Engineer: The target is the cold shock-like protein CspA from Pseudomonadota.

Its sequence: MYALGIVKWFNNAKGFGFIQPDDGGPDVFAHFSAIQMEGFRTLKPGGRVRFELTQGDKGAQAQNIEPITDSSAAPAPQPEPVSEAVA

The starting minibinder: SAYEGYVAYYAGFSIAELKRILRNFISFRRMLVRDYKAGEYNGIAGVDLSAEDLIEMFTDLSIKIAAARKVLKEKEQ

Computed backbone of the complex, before any changes:
């Protein structure tokens, strides 16, 4: 259950997109219902994902797609509220 | 508009990210045109796509390319 890839294109209105596998195989179809996330299921273009490669009736498809946010590196800088005056 | 929404979305992308997604979008759109002209609706990963689906994908890619180029130009000025 694991392949890595990069989101090539994803359309929120159609609910699908394509993932380019890291190992150079053909692009893999990604339906929004296979995305494992809370809330609205979508994929960021250029984002990295982990997924299971499966063979469906129509060809290779990604299942259990998990977006890989940055690898638990240091937290992003917090934006300071510009509340000098607490207006 | 979809265009203005994409511009706002891509404004948060770095120059490097924008260049990468533009390359991928343009390449993917080129493949769609090739497959559409050949009458190959299911040539993308074996997925059955209608001609209407291909046209809608092309349209969406074209808008995204335009929006990403606009943001990239603004960041490189």
């Amino acid at each position: 259950m694991y392949a890595l890839g990069i989101v090539k294109w994803f359309n929120n209105a159609k609910g699908f997109g394509f993932i380019q596998p890291d190992d150079g195989g053909p692009d893999v179809f990604a339906h929004f219902s296979a995305i494992q996330m809370e809330g609205f299921r979508t994929l960021k273009p250029g984002g990295r994902v982990r997924f299971e490669l499966t063979q469906g009736d129509k060809g290779a498809q990604a299942q259990n797609i998990e977006p890989i946010t940055d690898s638990s590196a240091a937290p992003a800088p917090q934006p300071e509220p510009v509340s000098e005056a607490v207006a | 508009s979809a265009y203005e929404g994409y511009v706002a979305y891509y404004a948060g992308f770095s120059i490097a990210e924008l260049k990468r997604i533009l390359r991928n979008f343009i390449s993917f759109r080129r493949m769609l045109v090739r497959d559409y002209k050949a009458g190959e609706y299911n040539g993308i990963a074996g997925v059955d796509l209608s001609a209407e689906d291909l046209i809608e994908m092309f349209t969406d890619l074209s808008i995204k390319i335009a929006a990403a180029r606009k943001v990239l130009k603004e960041k490189e000025q």

Analyst: Every structure and outcome here is a computed view of the interface, not a laboratory measurement.

Engineer: Before I put the binder mutation Ile21→His on the order sheet, is it predicted to hurt binding?

Analyst: Yes, predicted binding suffers badly. Ile21, on the binder's second helix, rests against the target's Pro45, whereas the mutant cannot be placed reliably on the target. Histidine's polar ring is probably a poor partner for that nonpolar surface. The starting design remains the incumbent, the best so far.

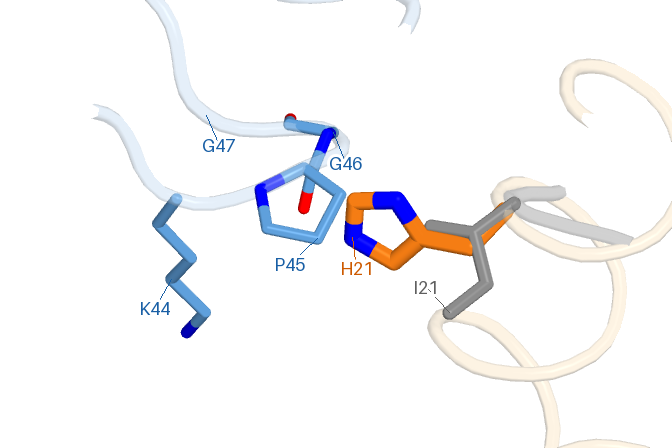
Ile21→His laid onto the incumbent's pose, with the old side chain gray, the new one orange, and target Lys44, Pro45, Gly46 and Gly47 blue. In every panel, a dashed line is a polar contact in that particular model; a bond that most other predictions lack is treated as absent in the text.

Engineer: How's binding affected by Gly46→Trp in the binder?

Analyst: Very negatively, in the prediction. This loop glycine only grazes the target's Lys58 and Gly59, and with tryptophan no convincing complex emerges. There may be no room for the large ring, or the loop may need glycine's flexibility.

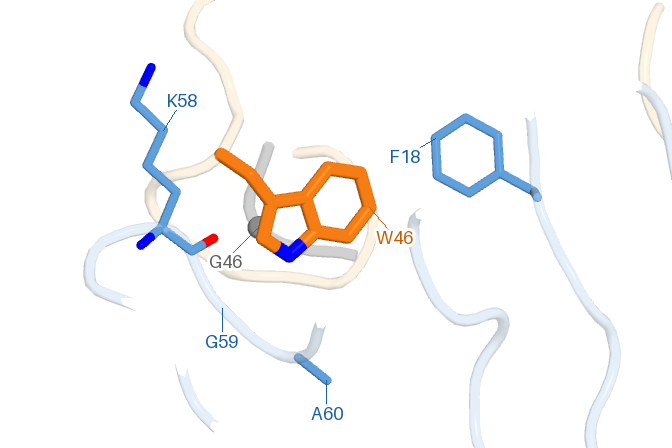
Gly46→Trp laid onto the incumbent's pose, near target Phe18, Lys58, Gly59 and Ala60.

Engineer: Characterise the binding outcome of Lys64→Met.

Analyst: Severely impaired binding is predicted. Lys64, on the binder's third helix, hydrogen-bonds to the backbone of the target's Phe10, while the mutant's placement is uncertain. Methionine's side chain cannot donate that bond and apparently offers nothing to compensate.

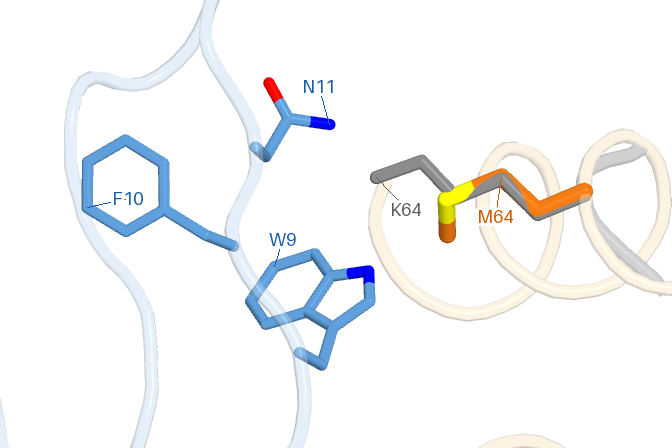
Lys64→Met laid onto the incumbent's pose, near target Trp9, Phe10 and Asn11.

Engineer: How should the Ile44→Tyr mutant rank against the incumbent?

Analyst: About level in predicted binding. Both side chains reach from the binder's loop to the target's Phe18, which seems to accept a branched or an aromatic partner here. The incumbent keeps isoleucine.

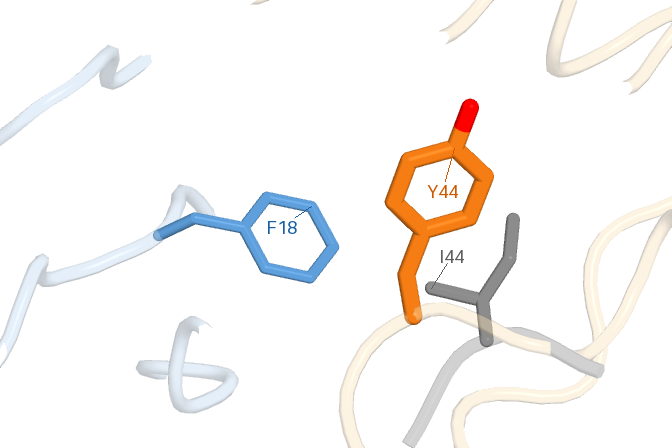
Ile44→Tyr beside target Phe18.

Engineer: Classify Glu17→Arg as affinity-enhancing, affinity-reducing or neutral.

Analyst: Strongly affinity-reducing, as modelled. Glu17, on the binder's second helix, forms a salt bridge with the target's Lys44. The mutant has no dependable docked position, plausibly because arginine turns that attraction into repulsion between positive charges.

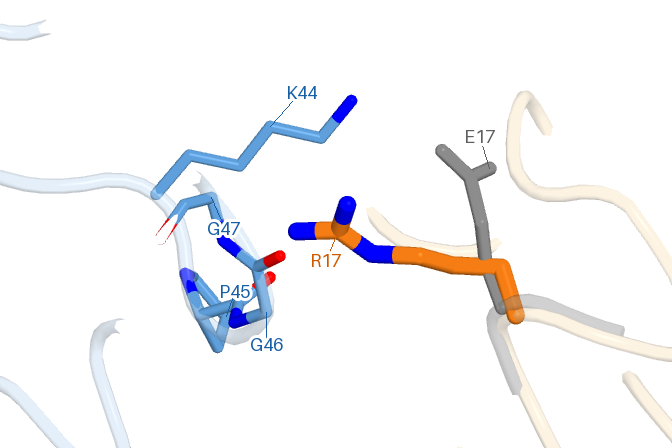
Glu17→Arg laid onto the incumbent's pose, near target Lys44, Pro45, Gly46 and Gly47.

Engineer: Choose one label for Ile21→Asp: beneficial, detrimental or neutral.

Analyst: Highly detrimental to predicted binding. Isoleucine's contact with the target's Pro45 gives way to an unresolved interface. Burying aspartate's charge against proline would be costly, and together with the histidine result, this suggests the position needs a hydrophobic side chain.

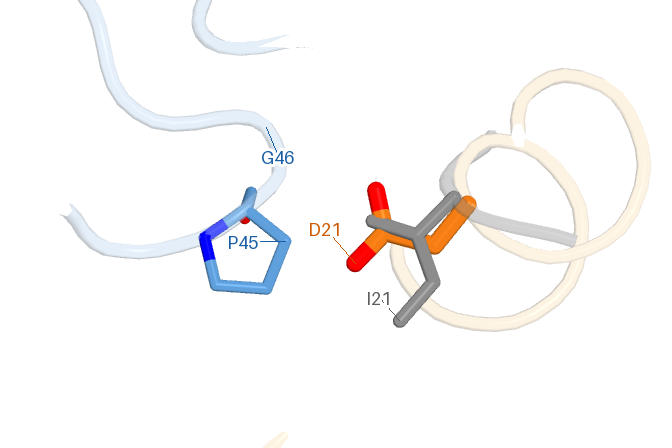
Ile21→Asp laid onto the incumbent's pose, near target Pro45 and Gly46.

Engineer: Before I order Gly12→Glu, does it hurt binding?

Analyst: No, it's predicted to be essentially neutral. Neither residue makes a lasting target contact from this spot on the binder's first helix. Elsewhere, binder Ile44 loses touch with target Phe18 at no evident cost. The mutation isn't carried forward.

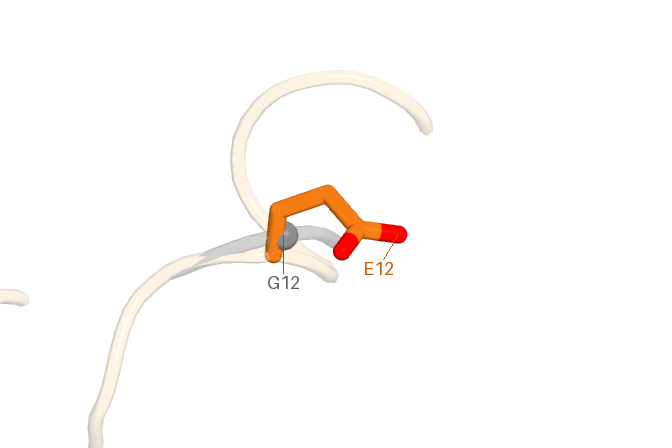
Gly12→Glu, with no target residue close enough to draw.

Engineer: How's binding affected by Phe28→Ala?

Analyst: Negatively, with a large predicted loss. From the binder's second helix, Phe28 nestles against the target's Lys8, Trp9 and Phe18. With alanine, no reliable binding arrangement appears. A methyl group is probably too small to cover those aromatic rings and the lysine's hydrocarbon stem.

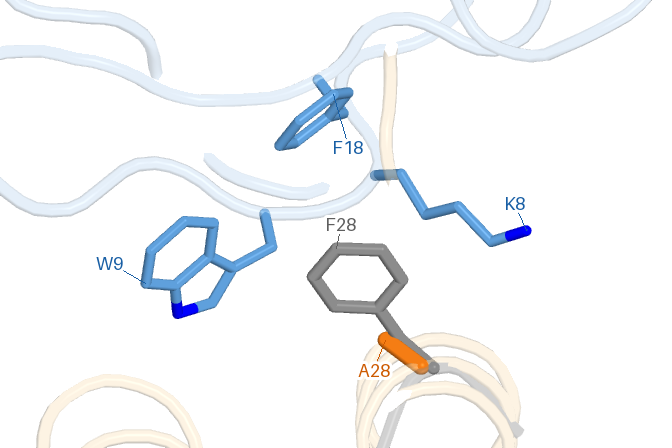
Phe28→Ala laid onto the incumbent's pose, near target Lys8, Trp9 and Phe18.

Engineer: Where does Asn24→Ile rank against the incumbent?

Analyst: Above it in predicted binding. Asn24, on the binder's second helix, only brushes the target's Lys8, whereas isoleucine settles against it. Lysine is charged at its tip but nonpolar along its stem, which likely suits isoleucine. This mutant becomes the incumbent.

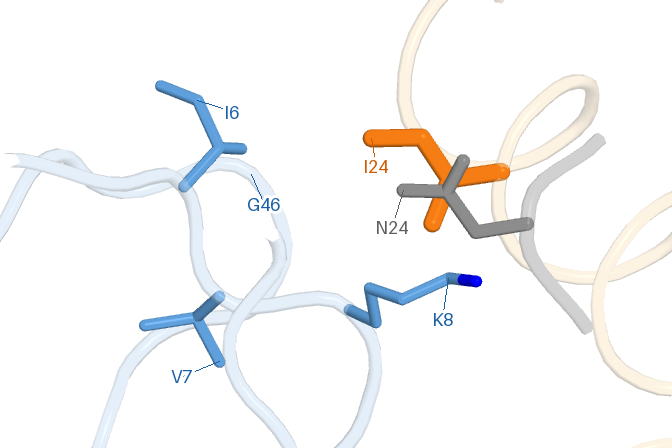
Asn24→Ile beside target Ile6, Val7, Lys8 and Gly46.

Engineer: Is Glu40→Phe affinity-enhancing, affinity-reducing or neutral?

Analyst: Sharply affinity-reducing, by the prediction. Glu40 lies in a binder loop without a consistent target partner, yet the mutant yields no trustworthy complex. The contacts don't explain this, and the glutamate stays.

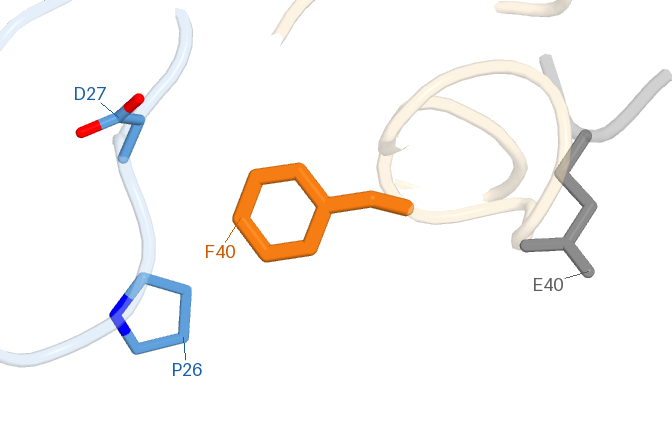
Glu40→Phe laid onto the incumbent's pose, near target Pro26 and Asp27.

Engineer: Choose a label for Lys64→Tyr: beneficial, detrimental or neutral.

Analyst: Highly beneficial to predicted binding. In the incumbent, Lys64 hydrogen-bonds to the target's Phe10 backbone and pairs with its Glu80. Tyrosine instead lies against the target's Trp9 and Pro45. Its broad ring may fit those two rings in a way that flexible methionine cannot.

The binder also shifts. Its Tyr6 now meets target Pro45, its Tyr10 hydrogen-bonds to that proline's backbone, and its Tyr9 leaves target Gln78, Pro79 and Glu80 for Lys44. That rearrangement may supply part of the gain. The new incumbent carries Asn24→Ile/Lys64→Tyr.

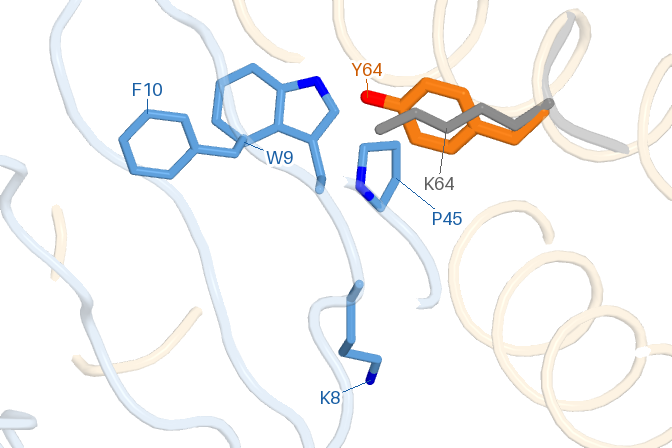
Lys64→Tyr with the old binder laid onto the new pose, near target Lys8, Trp9, Phe10 and Pro45.

Engineer: Before Glu56→Pro goes on the order sheet, does it hurt binding?

Analyst: Yes, binding is expected to suffer. Glu56, on the binder's third helix, makes a hydrogen bond to the target's Asn11 and a salt bridge to its Lys14. Proline holds neither partner and, lacking a backbone amide hydrogen, may also distort the helix. The incumbent stands.

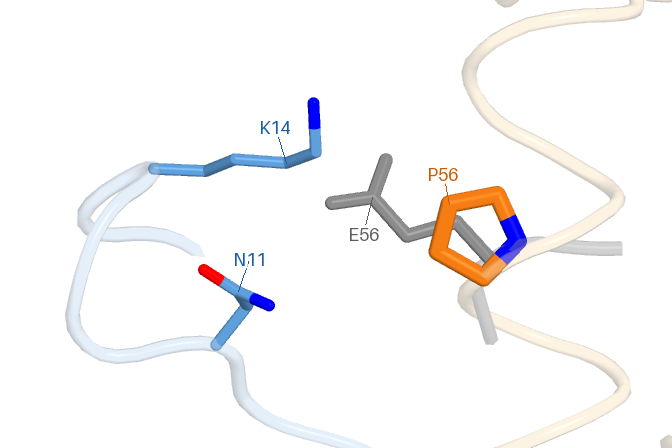
Glu56→Pro beside target Asn11 and Lys14.

Engineer: How's binding affected by Met31→Lys?

Analyst: Positively, in the prediction. Met31, on the binder's second helix, skims the target's Asp27, while lysine has no persistent target contact. New contacts appear elsewhere: binder Arg20 forms a salt bridge with target Asp22, binder Ile44 meets target Asp27, and binder Leu49 meets target Phe18. A positive charge may suit this acidic neighbourhood, but no direct contact of the lysine explains the gain. The mutation joins the incumbent.

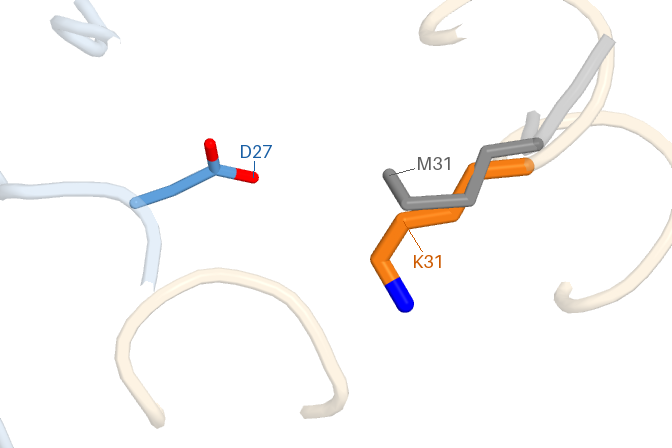
Met31→Lys near target Asp27.

Engineer: Characterise the binding outcome of Glu56→Asp.

Analyst: Predicted binding is essentially unchanged. Aspartate sits against the target's Lys14 and preserves the salt bridge. It gives up glutamate's hydrogen bond to target Asn11, but binder Asp60 picks one up. Unlike proline, the shorter acid seems an adequate substitute. The incumbent retains Glu56.

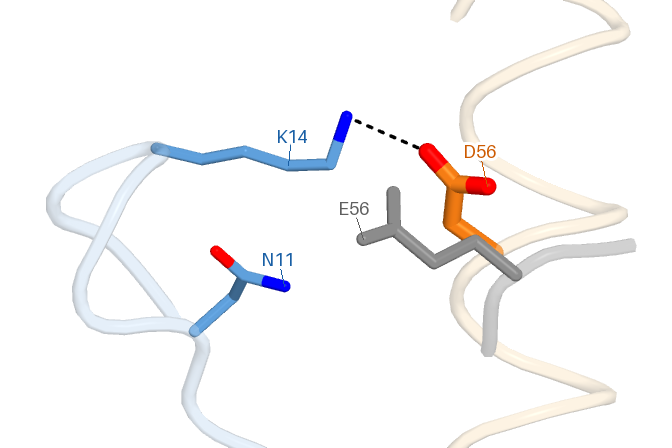
Glu56→Asp beside target Asn11 and Lys14.

Engineer: How should Asp60→Ile rank against the incumbent?

Analyst: Below it in predicted binding. Asp60, on the binder's third helix, both touches the target's Trp9 and hydrogen-bonds to it. Isoleucine still touches the ring but cannot accept the bond, which likely contributes to the loss. Elsewhere, binder Phe28 gains contact with target Phe18, while binder Ile44 and Leu49 part from target Asp27 and Phe18 respectively. Aspartate stays.

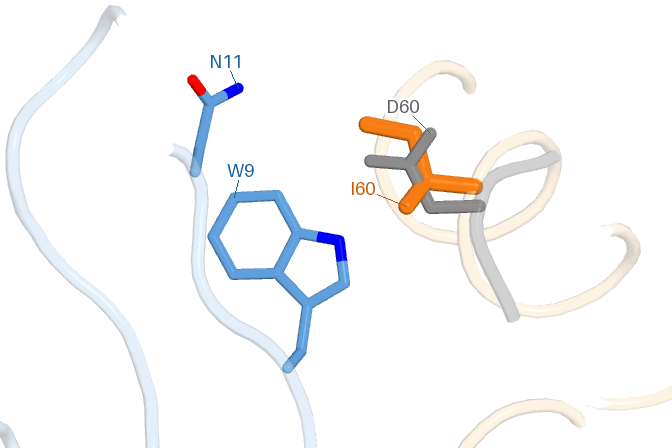
Asp60→Ile beside target Trp9 and Asn11.

Engineer: Classify Glu17→Val as affinity-enhancing, affinity-reducing or neutral.

Analyst: Neutral, as modelled. In the incumbent's shifted pose, binder Glu17 lies against the target's similarly charged Asp70, while valine has no regular target partner. Losing the contact may be offset by relieving the repulsion. Arginine was judged in the earlier pose, where this position faced target Lys44. The incumbent is unchanged.

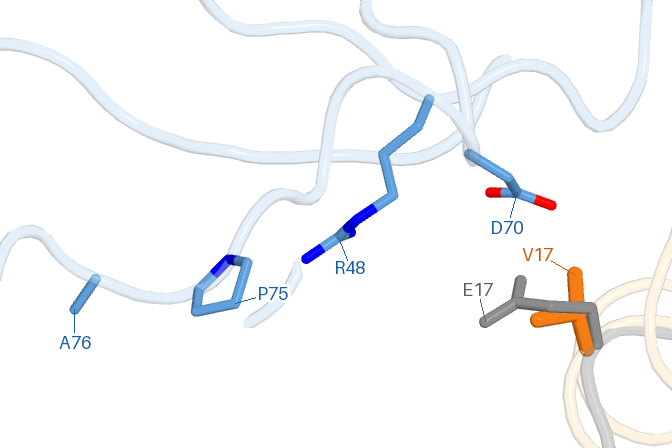
Glu17→Val near target Arg48, Asp70, Pro75 and Ala76.

Engineer: Which design comes out best overall?

Analyst: The one carrying Asn24→Ile/Met31→Lys/Lys64→Tyr. Its predicted binding ranks far above the start's, and its interface is modelled with confidence.

Its sequence: SAYEGYVAYYAGFSIAELKRILRIFISFRRKLVRDYKAGEYNGIAGVDLSAEDLIEMFTDLSIYIAAARKVLKEKEQ

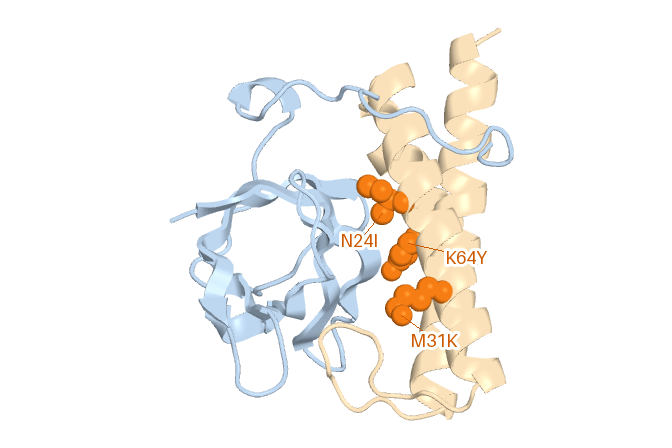
The whole final complex, with the target pale blue, the binder pale orange, and the side chains from Asn24→Ile/Met31→Lys/Lys64→Tyr as orange spheres.

Engineer: So what does this target want from a binder?

Analyst: The predictions favor hydrophobic and aromatic cover for its exposed nonpolar surfaces. Binder Tyr64 spans target Trp9 and Pro45, and the first helix's tyrosines engage target Lys44 and Pro45. Along the binder's second helix, Ile21, Ile24, Phe25 and Phe28 cover the patch around target Lys8 and Gly46. The binder's Ile44, Ala45, Val47, Leu49 and Met57 gather around target Phe18.

They also favor well-placed polar partners: a hydrogen-bond acceptor at binder position 60 for target Trp9, and either acid at 56 for target Lys14. Lysine at binder position 31 helps, apparently indirectly.

On the binder, they argue against polar or charged residues at 21, a small side chain at 28, methionine at 64, proline at 56, isoleucine at 60, and bulky aromatics replacing Glu40 or Gly46. Position 17 tolerates valine in the final pose, but a positive charge there is disfavored when it faces the target's Lys44.